A tyrosine on one of the target's helices lay amid the binding site, with leucine and proline on one side and basic residues on the other. The target was a bacterial phage-related protein, and the binder a 70-residue helical minibinder. Every structure and binding verdict here was computed, not measured.

Target: MFIVIIYEDKSGKSPVTEYIDDLDLKALTSKDSRIRLKKIYQYFELLKMYGSRAGLPASKHIEDDIWELRPTNDRFFYAYWKEDTFVILHHYIKKTQKAPRQEIEQAKRNLKDFLERSR

Starting binder: MTALEIVESILEFKKKNAAEVLQALHEIVEEASKNDGLSEEEIDDKAVGLFVDIQLALEELRDELKAQQQ

Modelled complex:
Amino acid sequence: MFIVIIYEDKSGKSPVTEYIDDLDLKALTSKDSRIRLKKIYQYFELLKMYGSRAGLPASKHIEDDIWELRPTNDRFFYAYWKEDTFVILHHYIKKTQKAPRQEIEQAKRNLKDFLERSR
Amino acid sequence: MTALEIVESILEFKKKNAAEVLQALHEIVEEASKNDGLSEEEIDDKAVGLFVDIQLALEELRDELKAQQQ
């Protein structure tokens, strides 16, 4: 079983967590938001249970150290850190089949920042 | 077996056999969509979506059955 944590920037802010919290509030009055949130958590559970092993859905490699979870139209970039721990780096909403270069580069910046501050 | 025991048994089977279940779902989606021109990645994404949808439905049913048990 793996640990999944969420990246926080230098200010202690986490855009991923803010998105999830916003969905949680919207889930009080929106069935679509509630289903969307439950699916996101199930994809995190897949990563916790099986990791990024070959032949499992959580193994969507993008480039370099960057991997992606694909709950419906949500996209979460993540990377393996150490000691059976994955870090969720960045979220975006899918608009095309390929991950936009700008989103990949943001995930890489977030990973660099995470590793520098986590030794 | 009670309904709750059956649901928990299915959840446990799916957990222990996740790779096999996902492969089966991939094959089902591939066959069901053979005339749709889907890429391997699209078929795989749909199979994962089904795996998650089945999980959520069974968990909801399990929770409902547990609530009936006092």
């Amino acid at each position: 079983m793996f640990i999944v944590i969420i990246y926080e920037d230098k200010s202690g802010k986490s855009p991923v967590t803010e998105y999830i919290d916003d969905l949680d509030l919207k889930a009080l009055t929106s069935k679509d938001s509630r289903i969307r949130l439950k699916k996101i958590y199930q994809y995190f559970e897949l990563l916790k249970m099986y990791g990024s092993r070959a032949g499992l859905p959580a193994s969507k490699h993008i480039e370099d150290d960057i991997w992606e979870l694909r709950p419906t139209n949500d996209r979460f970039f993540y990377a393996y850190w150490k000691e059976d721990t994955f870090v969720i780096l960045h979220h975006y909403i899918k608009k095309t089949q390929k991950a936009p270069r700008q989103e990949i580069e943001q995930a890489k910046r977030n990973l660099k920042d995470f590793l520098e501050r986590s030794r | 077996m009670t309904a709750l025991e059956i649901v928990e048994s299915i959840l446990e089977f799916k957990k222990k056999n996740a790779a096999e279940v996902l492969q089966a779902l991939h094959e089902i989606v591939e066959e069901a969509s053979k005339n749709d021109g889907l890429s391997e990645e699209e078929i795989d994404d749909k199979a994962v979506g089904l795996f998650v949808d089945i999980q959520l439905a069974l968990e909801e049913l399990r929770d409902e059955l547990k609530a009936q048990q006092q």

Each design mutated the reference, meaning the best binder so far. Residues belong to the binder unless marked as the target's.

## Design 1

K15L, V48S and V52Q came first. K15 had touched target M49 and Y50, V48 target Y43 and P57, and V52 target K39, Q42 and Y43. This form was predicted to grip far less tightly. No reliable pose emerged, perhaps because polar groups replaced both valines against the tyrosine.

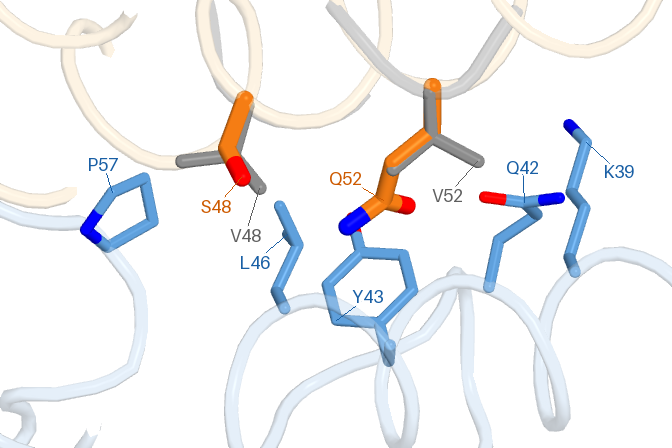
V52Q and V48S overlaid on the reference pose, old side chains gray and new orange, with target K39, Q42, Y43, L46 and P57 blue. Throughout, dashed lines are the polar contacts of just the one model drawn; the text goes by what most predictions agree on, which may be fewer bonds.

## Design 2

V48Y, F51M and Q55G changed helix 2, where V48 had met target Y43 and P57, F51 had met target L46, and Q55 had grazed target Q42. Predicted binding deteriorated sharply, and placement became uncertain. Tyrosine may have been too large for position 48, though it was not tested alone.

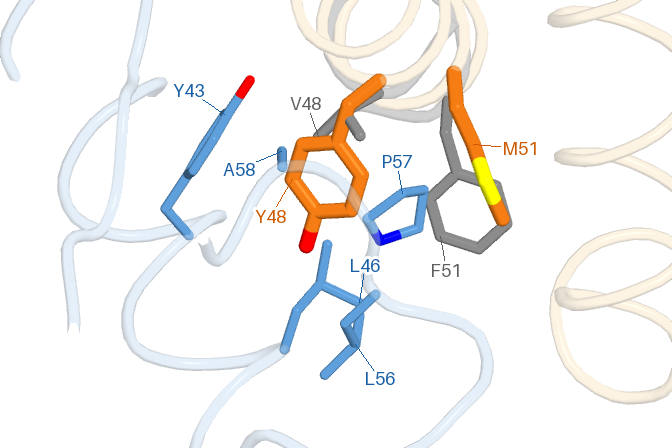
V48Y and F51M with target Y43, L46 and P57.

## Design 3

Next came A19L, G49A and L56V. A19 had grazed target L56, G49 had grazed target Y43, and binder L56 had rested against target K38, K39 and Q42. The predicted call was greatly enhanced binding, making this the reference.

L19 reached target Y50, A49 still grazed target Y43, and V56 met target I35, K38 and K39. E60 gained a salt bridge to target R34, while K15 lost its contacts. Better hydrophobic fit at positions 19 and 56 plausibly contributed.

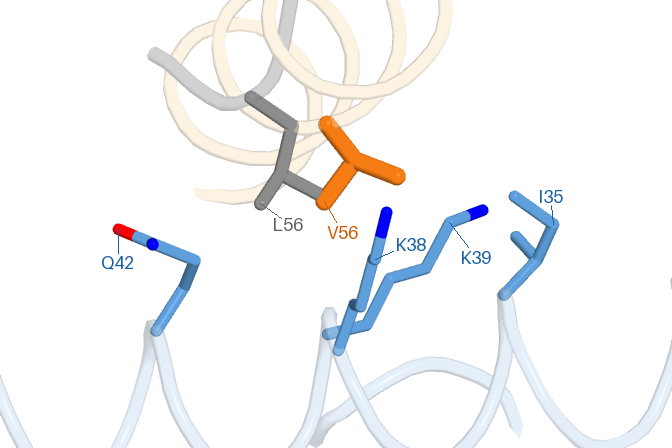
L56V with target I35, K38, K39 and Q42.

## Design 4

E20A, L22I and E30K replaced two glutamates without stable contacts and a leucine lying against target L56. This form was modelled as gripping less tightly. I22 only brushed target L46, suggesting looser packing, though the added net positive charge might also have opposed this basic site.

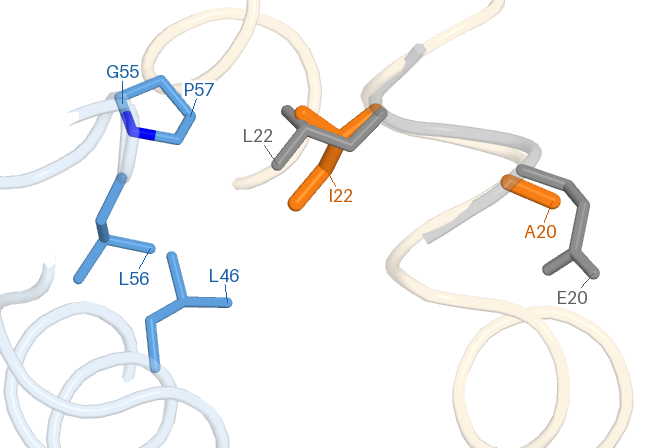
L22I and E20A with target L46, L56 and P57.

## Design 5

Q55N shortened an amide side chain resting on target Q42. Predicted binding improved, and this became the reference. N55 kept that packing and added a hydrogen bond to the same residue, so the shorter chain probably positioned its amide better. L22 also gained contact with target P57, and E59 with target K38.

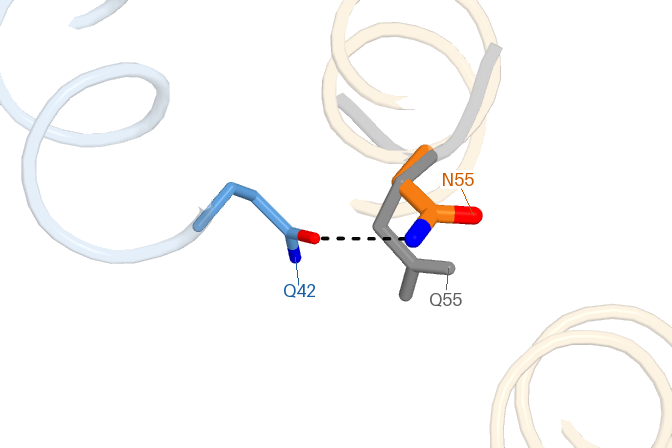
Q55N with target Q42.

## Design 6

I6S, L25N and D36E changed residues with no lasting hold on the target. The predicted call was little change, so the reference stayed. Their replacements found no steady partners either.

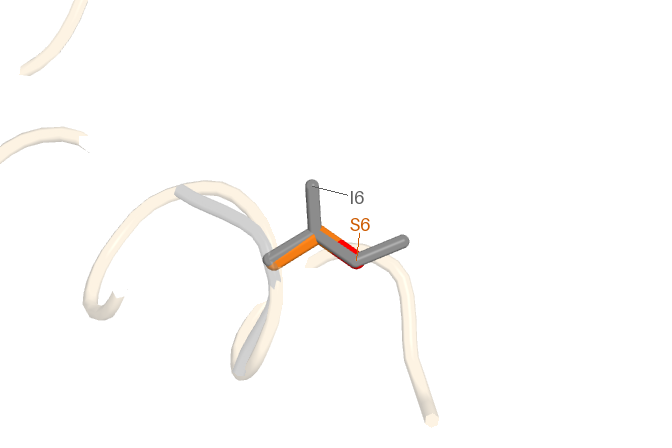
I6S, with no target residue close enough to draw.

## Design 7

V52D, D53E and N55Q were combined. V52 had touched target K39, Q42 and Y43, D53 had paired with target K39, and N55 had hydrogen-bonded to target Q42. This form was predicted to grip far less tightly and lacked a dependable pose. Burying a charge at position 52 was a likely cost, alongside undoing Q55N.

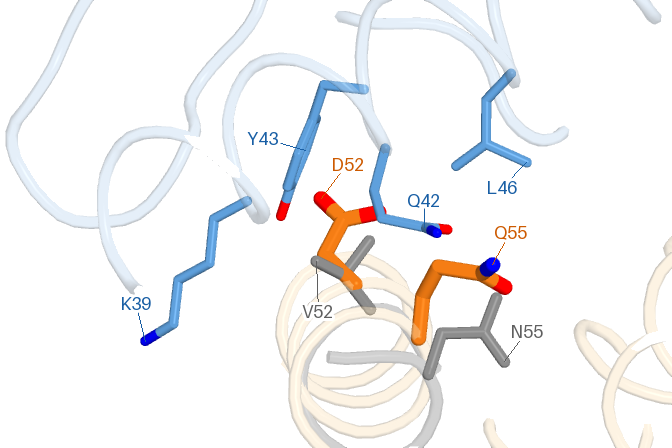
V52D and N55Q overlaid on the reference pose, with target K39, Q42 and Y43.

## Design 8

I6S, K16Q and L22I followed. Of the old residues, only L22 had a steady partner, target P57. Computed binding improved, and all three mutations entered the reference. I22 kept that partner and the others gained none, leaving the improvement unexplained. L22I had also appeared in the weaker design 4, so context may have mattered.

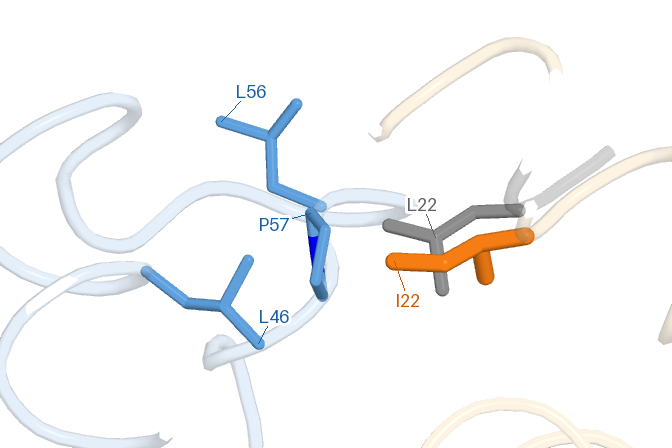
L22I with target L46, L56 and P57.

## Design 9

Q16K and E30K, both outside the steady interface, accompanied E60D. E60 had lain against target R34 and I35 and formed salt bridges with target R34 and K38. The predicted call was reduced binding. The shorter D60 kept both bridges but lost the packing. That loss or the added lysines could have been responsible.

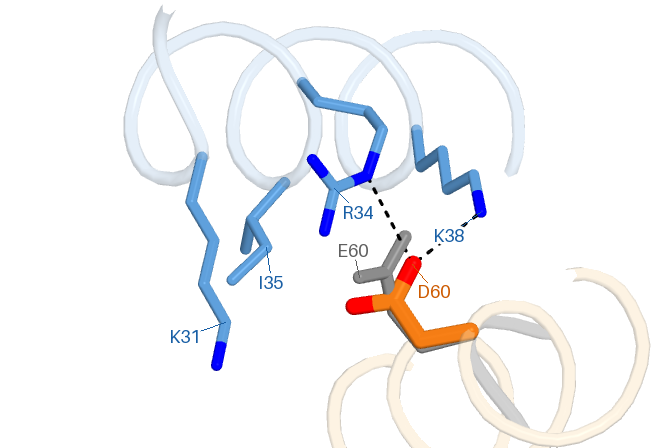
E60D with target K31, R34, I35 and K38.

## Design 10

K14Q, A57S and K66R altered positions without stable target contacts. This form was expected to grip about as tightly and was not kept. The new residues likewise stayed out of the interface.

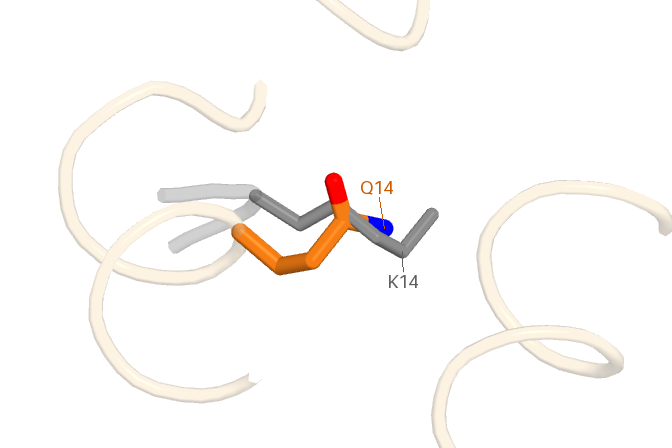
K14Q, with no target residue within drawing range.

## Design 11

Among the residues changed by M1P, F51Y and A57S, only F51 had even a light steady contact, with target L46. Predicted binding persisted essentially unchanged. Y51 sat more fully against that leucine, without evident benefit, and the reference stayed.

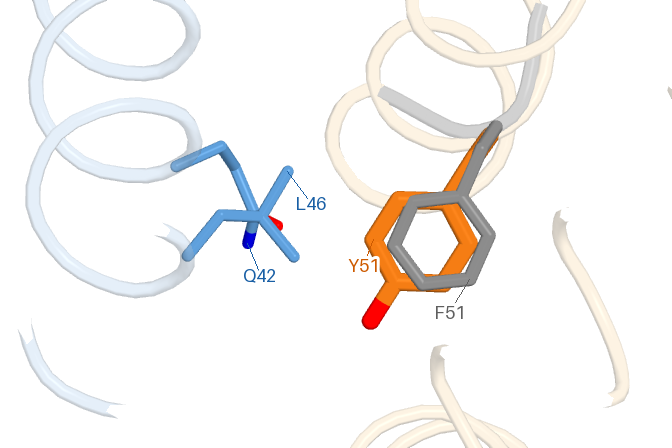
F51Y with target Q42 and L46.

## Design 12

K15E, L19M and D45L came together. K15 had touched target M49, L19 target Y50, L56 and P57, and D45 had paired with target K60 and R70. The predicted call was reduced binding.

E15 grazed target Y50, M19 retained only that tyrosine, and L45 met target A58. E41 also lost its bridge to target R70. Lost charge pairing and thinner packing were both plausible causes.

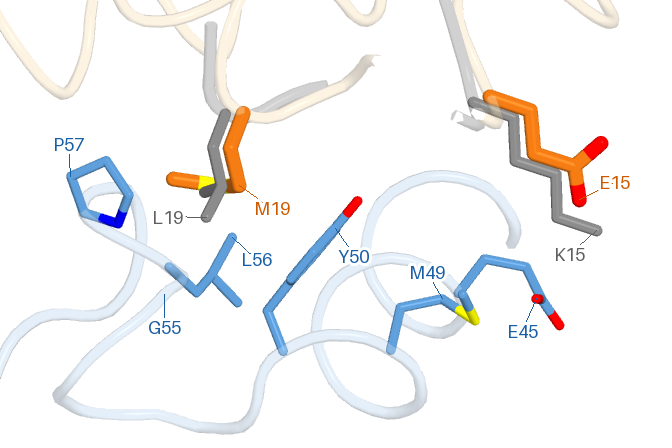
L19M and K15E with target M49, Y50, L56 and P57.

## Design 13

F51Y alone added a hydroxyl to the ring brushing target L46. This form was predicted to grip about as tightly and was not adopted. Y51 again made fuller contact with the leucine, which apparently added little.

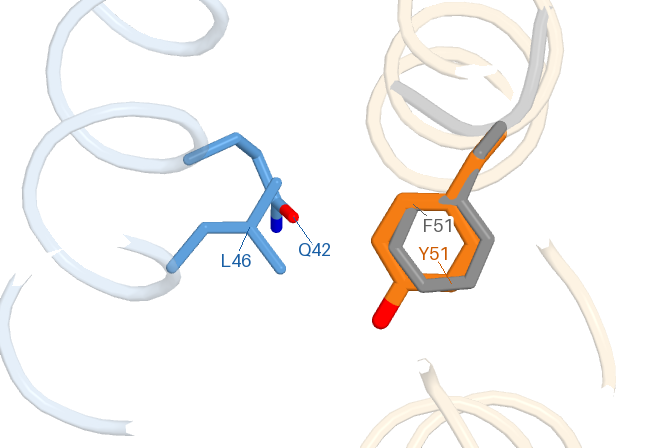
F51Y beside target Q42 and L46.

## Design 14

N35G and Q68A, at positions without steady partners, accompanied E59L. E59 had leaned on target K38 and hydrogen-bonded to target Q42. Modelled binding deteriorated. L59 only skimmed both, and D45 lost its bridge to target K60 as E41 gained one. Leucine's inability to make the side-chain hydrogen bond may have contributed.

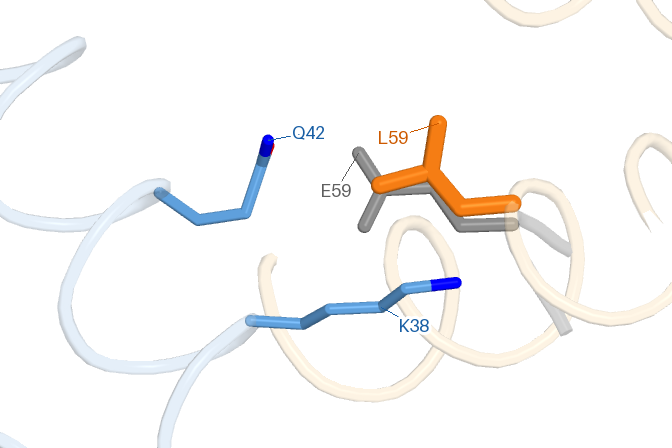
E59L with target K38 and Q42.

## Design 15

K14Q removed a charge that had no lasting target contact. The predicted call was no appreciable effect, leaving the reference in place. Q14 found no partner either.

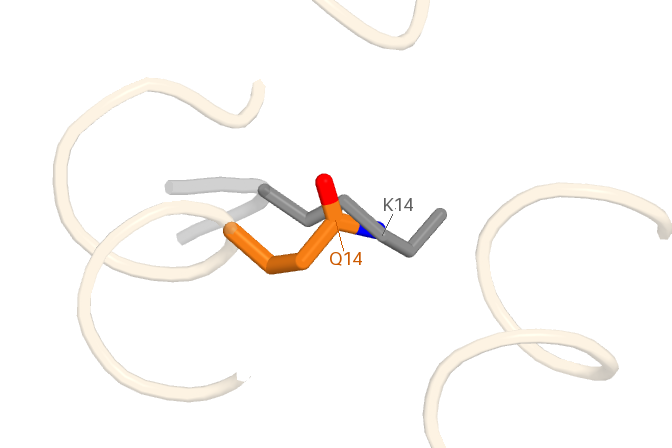
K14Q, with no target residue near enough to show.

## Design 16

L19A, A49G and V56L restored three starting residues. L19 had touched target Y50, L56 and P57, A49 had grazed target Y43, and V56 had met target I35, K38 and K39. This form was predicted to grip far less tightly.

A19 merely brushed target G55 and L56, binder L56 traded target I35 for Q42, and E60 lost its bridge to target R34. This supported the packing explanation for design 3.

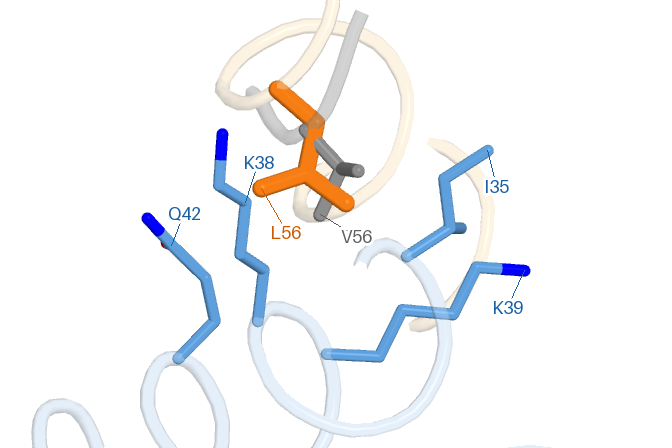
V56L with target I35, K38, K39 and Q42.

## Design 17

L19H, D44L and V52A followed. L19 had contacted target Y50, L56 and P57, D44 had paired with target K60, and V52 had contacted target K39, Q42 and Y43. Predicted binding deteriorated greatly, with no trustworthy pose. Losing hydrophobic packing and a salt bridge together was a likely explanation.

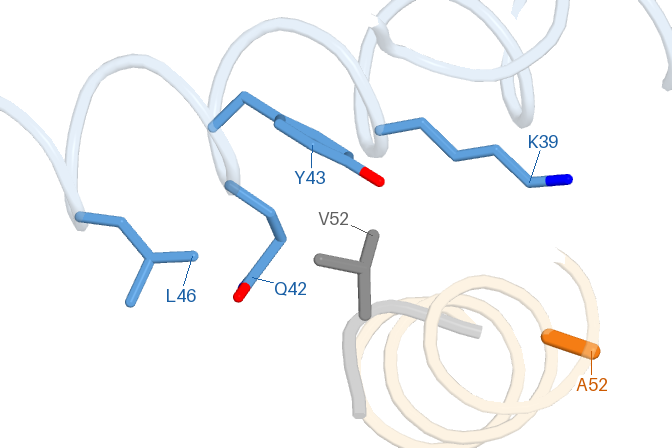
V52A overlaid on the reference pose, with target K39, Q42 and Y43.

## Design 18

E41Y, F51V and D53Y replaced, respectively, an acid paired with target R70, a ring grazing target L46 and an acid paired with target K39. The predicted call was greatly reduced binding. The binder could not be placed reliably, possibly because bulky, neutral tyrosines could not stand in for the acids.

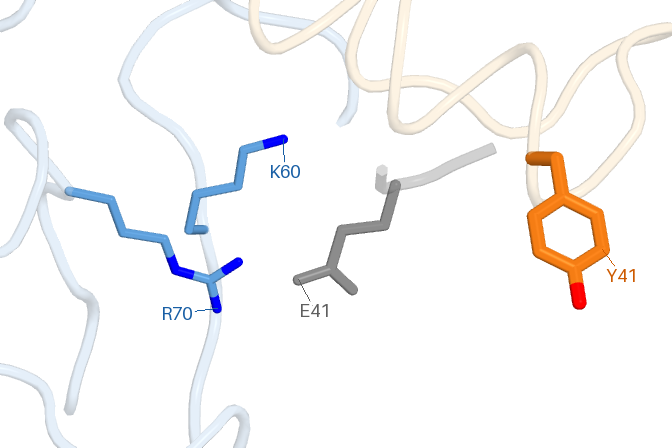
E41Y overlaid on the reference pose, with target K60 and R70.

## Design 19

V56L alone enlarged the side chain against target I35, K38 and K39. This form was predicted to grip far less tightly. Binder L56 kept the lysines but lost target I35. E59 lost its packing on target K38, and E60 lost both its bridge to target R34 and its contact with target I35. The longer leucine probably held this end of the helix away from the target.

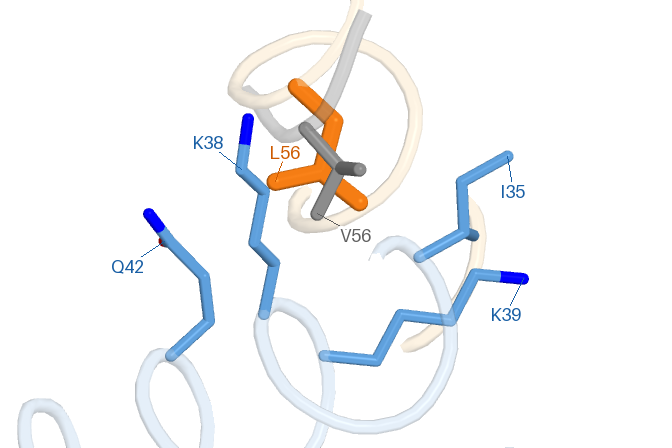
V56L beside target I35, K38, K39 and Q42.

## What the predictions favored

Design 8 was the best overall, with far stronger predicted binding than the start. It carried I6S, K16Q, A19L, L22I, G49A, Q55N and L56V.

Final binder: MTALESVESILEFKKQNALEVIQALHEIVEEASKNDGLSEEEIDDKAVALFVDINVALEELRDELKAQQQ

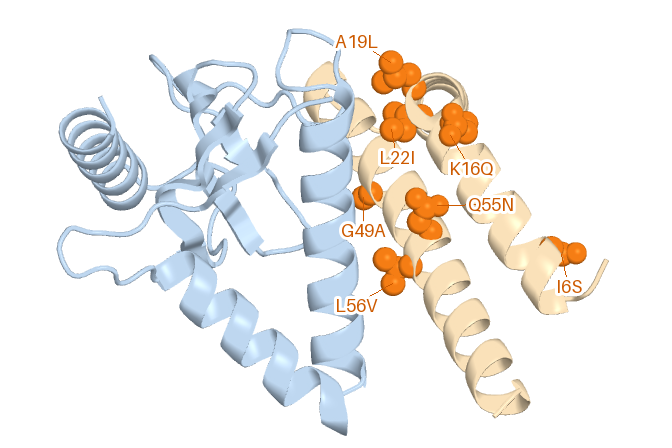
The final complex, target pale blue and binder pale orange, with side chains changed from the start as orange spheres.

The predictions favored compact hydrophobic side chains along helix 2: V48 and V52 against target Y43, and V56 against target I35. Single mutations gave the clearest preferences, valine over leucine at 56 and asparagine over glutamine at 55, facing target Q42. Position 51 accepted phenylalanine or tyrosine. On helix 1, L19 covered target Y50, L56 and P57, with I22 alongside.

Acids met the target's basic borders: E41, D44 and D45 at target K60 and R70, and D53, E59, E60 and D63 along target R34, K38 and K39. On evidence from combined mutations, the predictions favored keeping this acidic rim and leucine at 19, and avoiding polar or bulky residues at 48 and polar or smaller ones at 52.